The target was a bacterial toxin of the RelE/ParE family, from a type II toxin-antitoxin system.

Target sequence: MAAGEVKRHEGRQAATEVTEVIAQTSMTRIVVTRNALADIERLVDFLAPALAVESSRTAGLIANGLEILATHPAVGRPVQKNLRELVISRGATGYVALYRFDANADIAVILALRHQREAGYSPH

Starting minibinder sequence: MEEEIEEAKEMIEEVRENKDSDEFEELIKELVEKIEEVKEKPEEVEASSRKEIQELAELIAMLPILRGGLRKKDYESVVEVFDEYLEN

All structures were predicted computationally, and all outcomes were calculated from their interfaces rather than measured.

The first variant carried the binder swaps I60→K and P64→N, and its predicted binding was far weaker than that of the starting design, which remained the reference. In binder helix 3, I60 had rested against target L37 and E41, and P64 against target E41, V44 and D45. The variant could not be placed reliably, but polar side chains may have suited this partly nonpolar patch poorly.

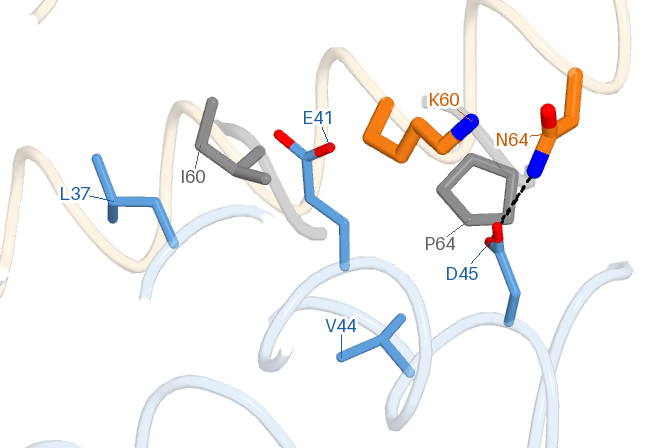
Binder P64→N and I60→K are shown with target L37, E41, V44 and D45, with old side chains gray, new ones orange and target residues blue. The close-ups each come from a single predicted structure, whose polar contacts are dashed; the description keeps to bonds found in a majority of the models.

Combining E40→G, S49→R and A61→V was predicted to weaken binding greatly. Binder E40 in helix 2 had grazed target R34, loop residue S49 had lacked a steady partner, and A61 in helix 3 had sat against target V44. No dependable binding geometry emerged. Branched valine may have crowded the interface, although its effect was not isolated.

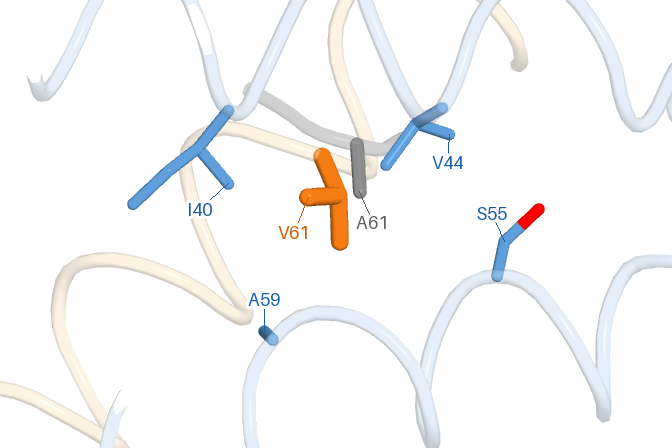
Binder A61→V is shown with target I40, V44, S55 and A59.

With I60→V and I65→V in helix 3, the design was expected to be a stronger binder and became the reference. Binder V60 retained the contacts with target L37 and E41, while V65 only brushed target A52, S55 and their neighbours. Hydrogen bonds appeared from the binder A61 backbone to target S55, and from binder S77 to the target A50 backbone. The shorter side chains perhaps let the helix settle closer.

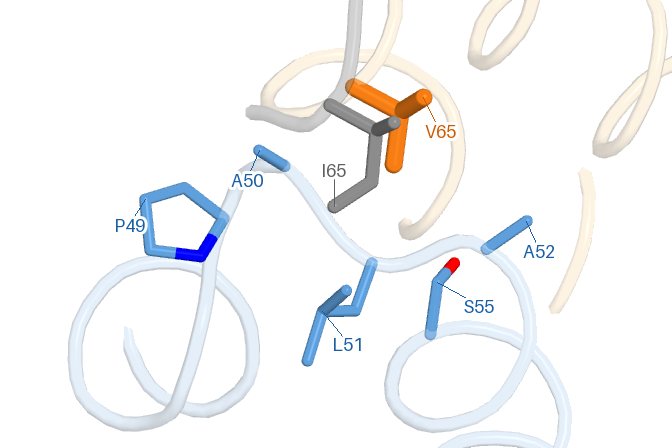
Binder I65→V is shown with target P49, A50, L51, A52 and S55.

The swaps V45→I, Q54→K and R67→K were predicted to strengthen binding and were carried forward. Binder K54 and K67 preserved their predecessors' interactions, respectively a contact with target A63 and a salt bridge to target E41. In the binder loop, I45 merely skimmed target V31, whereas V45 had touched target L37 and shared a backbone hydrogen bond with target V32. Binder V60 gained target I40, but binder E58 and S77 lost interactions, so the contacts did not readily explain the improvement.

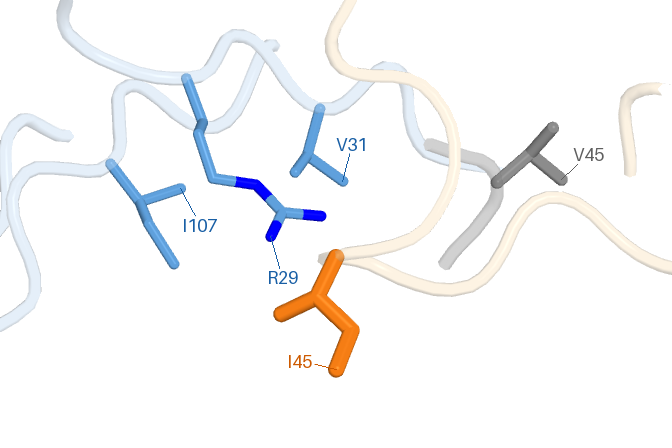
Binder V45→I is shown with target R29, V31 and I107, with the old binder superimposed on the new pose.

Predicted binding was much weaker after E46→D, A57→L and N88→Q. Binder loop residues E46 and N88 had made only marginal contact, while A57 in helix 3 had lain against target A59. The variant had no reliable placement. A contact between alanines leaves little room, so leucine was a plausible, though unproven, cause.

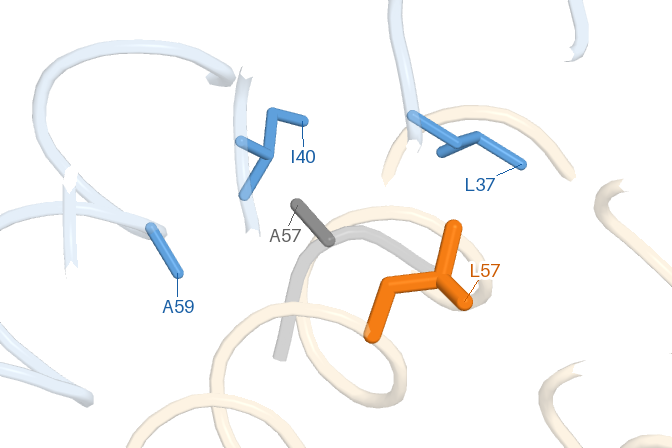
Binder A57→L is shown with target L37, I40 and A59, with the variant superimposed on the earlier pose.

A variant bearing S48→E, A61→T and E80→F was expected to be a much weaker binder. Binder residue 48 left target R29, and residue 80 moved from target A52 to V53. Binder T61 met target V44 and A59 but lacked alanine's backbone hydrogen bond to target S55. The whole binder shifted, and its K39 lost target L37, possibly because added bulk displaced helix 3.

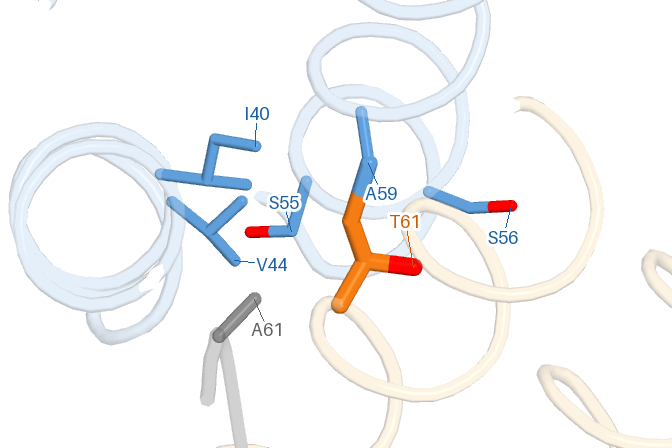
Binder A61→T is shown with target I40, V44, S55, S56 and A59.

Together, K39→Q, E44→T and P64→Y were predicted to weaken binding sharply. Binder K39 had touched target L37 and formed a salt bridge with target E41, binder E44 had contacted target V31, and binder P64 had nestled against target E41, V44 and D45. The variant's position was uncertain. Either the lost positive charge or the replacement of compact proline by a large aromatic could have contributed.

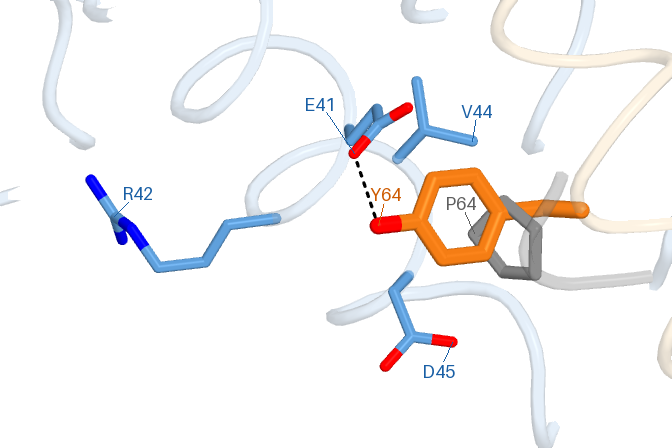
Binder P64→Y is shown with target E41, R42, V44 and D45.

The combination of I45→L, E58→M and E80→D gave far weaker predicted binding. Binder I45 and E58 had only grazed target V31 and A59, respectively, and E80 in binder helix 4 had leaned on target A52. No trustworthy complex was obtained, and these modest contacts did not explain so large a loss.

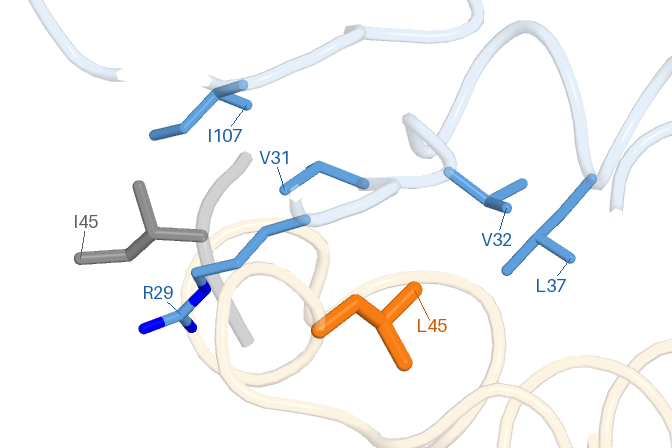
Binder I45→L is shown with target R29, V31, V32, L37 and I107, with the variant superimposed on the earlier pose.

With E43→Q, E46→S and E84→Y, predicted binding was much weaker. Binder E43 had lacked a steady partner, E46 had lightly touched target R29 and V31, and binder E84 had skimmed target A52, V53 and S56. None of the replacements engaged the target consistently, and the binder moved, losing contacts made by its S48, I53 and K54. Removing three negative charges may have disturbed its orientation.

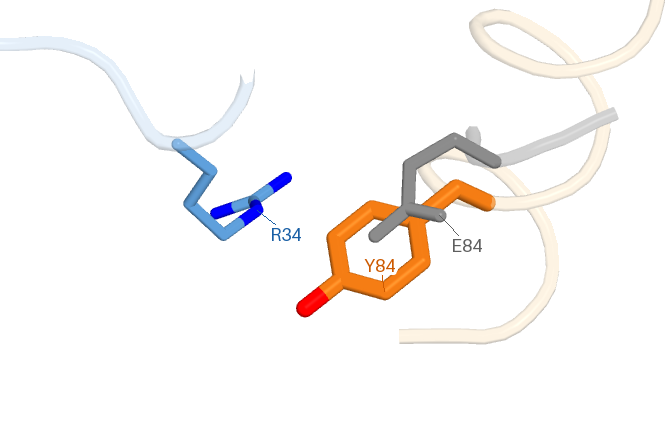
Binder E84→Y is shown with target R34, with the old binder superimposed on the new pose.

The swaps R50→P, A61→G and V65→N were predicted to strengthen binding, and this variant became the reference. Unlike the loosely engaged valine, binder N65 lay against target A52 and formed hydrogen bonds to that residue's backbone and to target S55. Binder G61 gave up its position's hydrogen bond to target S55, and binder P50 still touched target E67, without arginine's salt bridge. Elsewhere, binder E40 gained a salt bridge to target R34 and binder S48 a backbone hydrogen bond to target I30, although binder A57 and V60 lost some packing. The asparagine amide probably suited its polar partners, and proline is often tolerated near the start of a helix, but no swap could be credited alone.

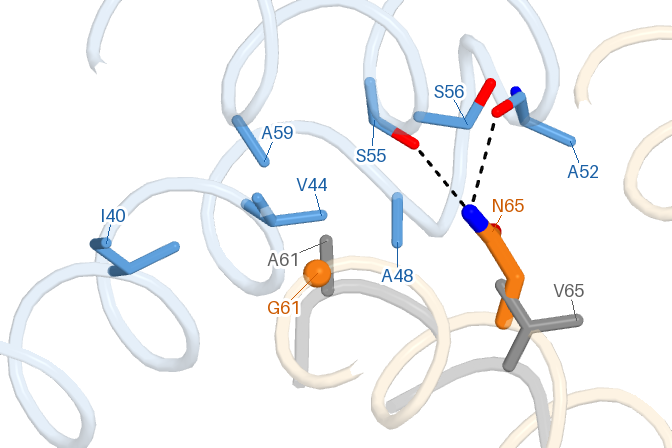
Binder V65→N and A61→G are shown with target I40, V44, A48, A52, S55, S56 and A59.

A design with A47→V, N65→V and G68→S was expected to be a weaker binder. Valine at binder position 65 could not reproduce the hydrogen bonds to target A52 and S55, a likely reason for the decline. Binder S68, like the glycine before it, had no steady partner. In the binder loop, V47 gained a backbone hydrogen bond to target I30, while P42 and S48 lost contacts.

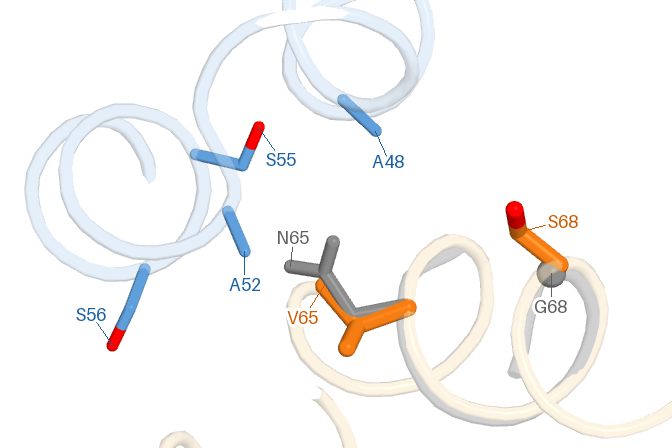
Binder N65→V and G68→S are shown with target A48, A52, S55 and S56.

Predicted binding was weaker with E40→N, E58→M and V81→Y. Binder M58 reached target S56 and A59 instead of G60, and binder Y81 turned a glancing contact into packing against target A52, S55 and S56. However, neutral binder N40 lost the salt bridge to target R34, and binder P42 parted from target T33, R34 and L37. These losses may have outweighed the new packing.

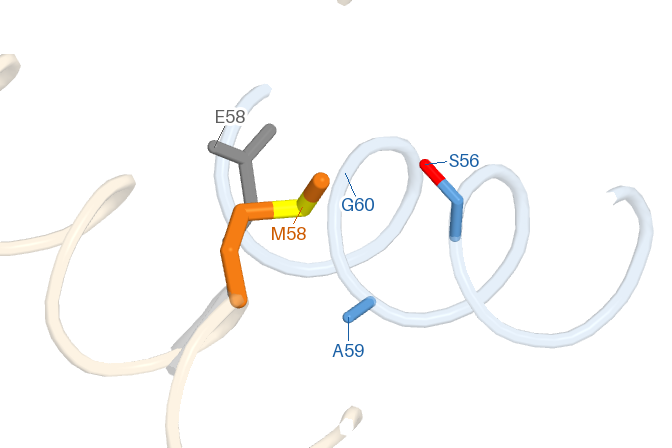
Binder E58→M is shown with target S56, A59 and G60.

Introducing E40→W, G61→M and E84→I was predicted to weaken binding severely. Binder E40 and E84 had formed salt bridges with target R34 and R57, respectively, and binder G61 had lain just within reach of target I40, V44 and A59. The variant could not be positioned with confidence. Losing both acids and placing a long side chain at position 61 were plausible causes.

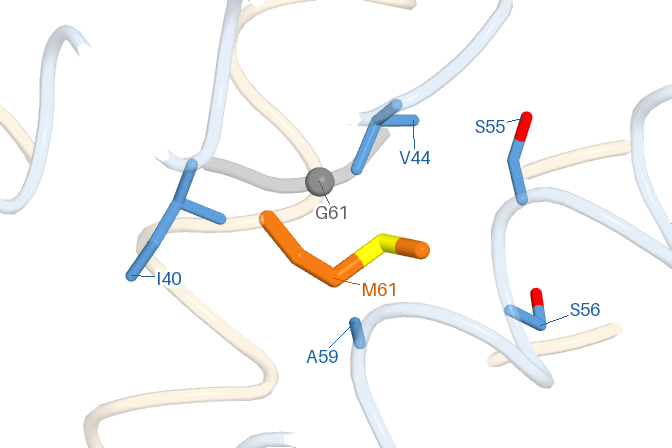
Binder G61→M is shown with target I40, V44, S55, S56 and A59.

The helix 3 swaps I53→Y, A57→I and V60→W made predicted binding far weaker. Binder Y53 kept target I30, lost V32 and reached A63 and L66, with hydrogen bonds to the target backbone at A63 and E67. Binder I57 pressed against target V32, I40, A59 and A63, and binder W60 added a hydrogen bond to the target L37 backbone. Yet the binder's E40 salt bridge and its P42 contacts with target T33 and L37 disappeared, suggesting that the extra bulk came at the expense of the neighbouring interface.

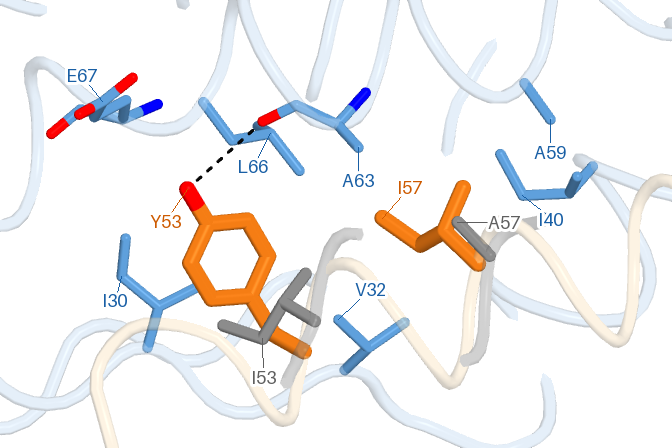
Binder I53→Y and A57→I are shown with target I30, V32, I40, A59, A63, L66 and E67.

The variant pairing I53→L with V81→Y was expected to be a weaker binder. Binder L53 retained target I30 but exchanged V32 for L66, and binder Y81 rested on target S56. Binder I45 and E46 gained interactions with the target strand, while binder E40 lost its salt bridge and P42 left target T33 and L37. This rearrangement may have been a poor trade, though neither swap was tested alone.

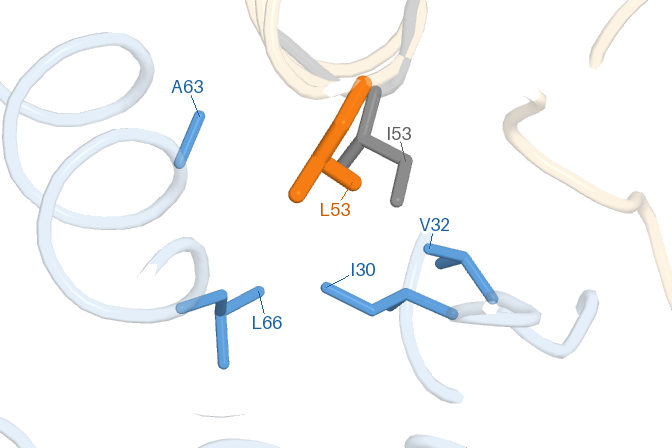
Binder I53→L is shown with target I30, V32, A63 and L66.

After E40→S, V60→P and S77→T, predicted binding was much weaker. Binder P60 still met target L37, and binder T77, like serine, only brushed target A52. Binder S40 could not maintain the salt bridge to target R34, and binder P42 lost its contacts, although binder residues 44 to 46 engaged the target strand. Proline in the middle of helix 3 may also have strained the backbone.

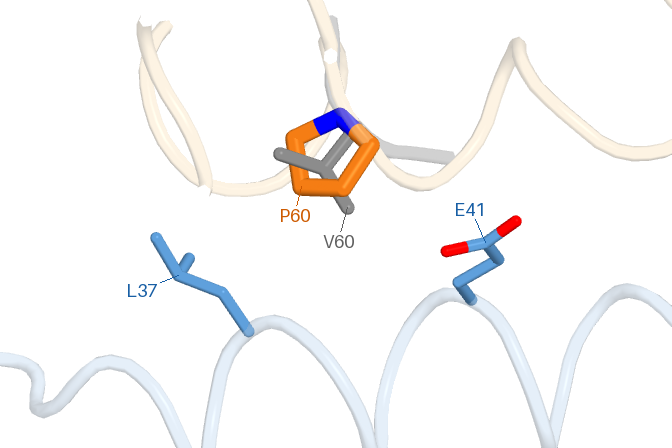
Binder V60→P is shown with target L37 and E41.

The best design overall carried V45→I, R50→P, Q54→K, I60→V, A61→G, I65→N (by way of valine) and R67→K. Its interface was modelled with confidence, and it was expected to be a far stronger binder than the starting design.

Final sequence: MEEEIEEAKEMIEEVRENKDSDEFEELIKELVEKIEEVKEKPEEIEASSPKEIKELAELVGMLPNLKGGLRKKDYESVVEVFDEYLEN

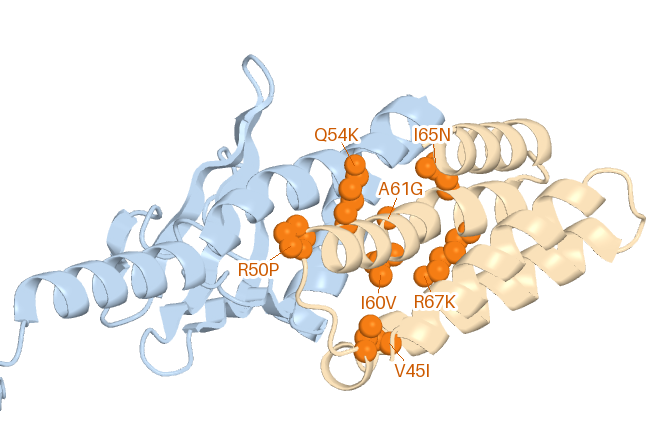
The whole final complex is shown with the target pale blue, the binder pale orange and side chains that differ from the start as orange spheres.

Overall, the predictions favored a binder whose helix 3 presented compact side chains to the target, although every swap was made in combination and individual preferences remained inferences. The nonpolar contacts centred on binder I53 against target I30 and V32, binder L56 and V60 against target L37, and binder P64 against target V44. Binder positions 57 and 61 were best kept very small, as alanine and glycine, and position 65 favored asparagine, with hydrogen bonds to target A52 and S55. Around this core, the favored charges were complementary: binder K39 and K67 faced target E41, and binder E40 and E84 faced target R34 and R57, respectively. The binder loop contributed P42 against target T33, R34 and L37, and an S48 backbone hydrogen bond to target I30.

The predictions disfavored variants that enlarged binder positions 57 or 61, put lysine, tryptophan or proline at 60, replaced I53 or P64, or removed the charges at 39, 40 or 84. New contacts from bulky side chains did not improve predicted binding when the interactions of binder E40 and P42 were lost in exchange.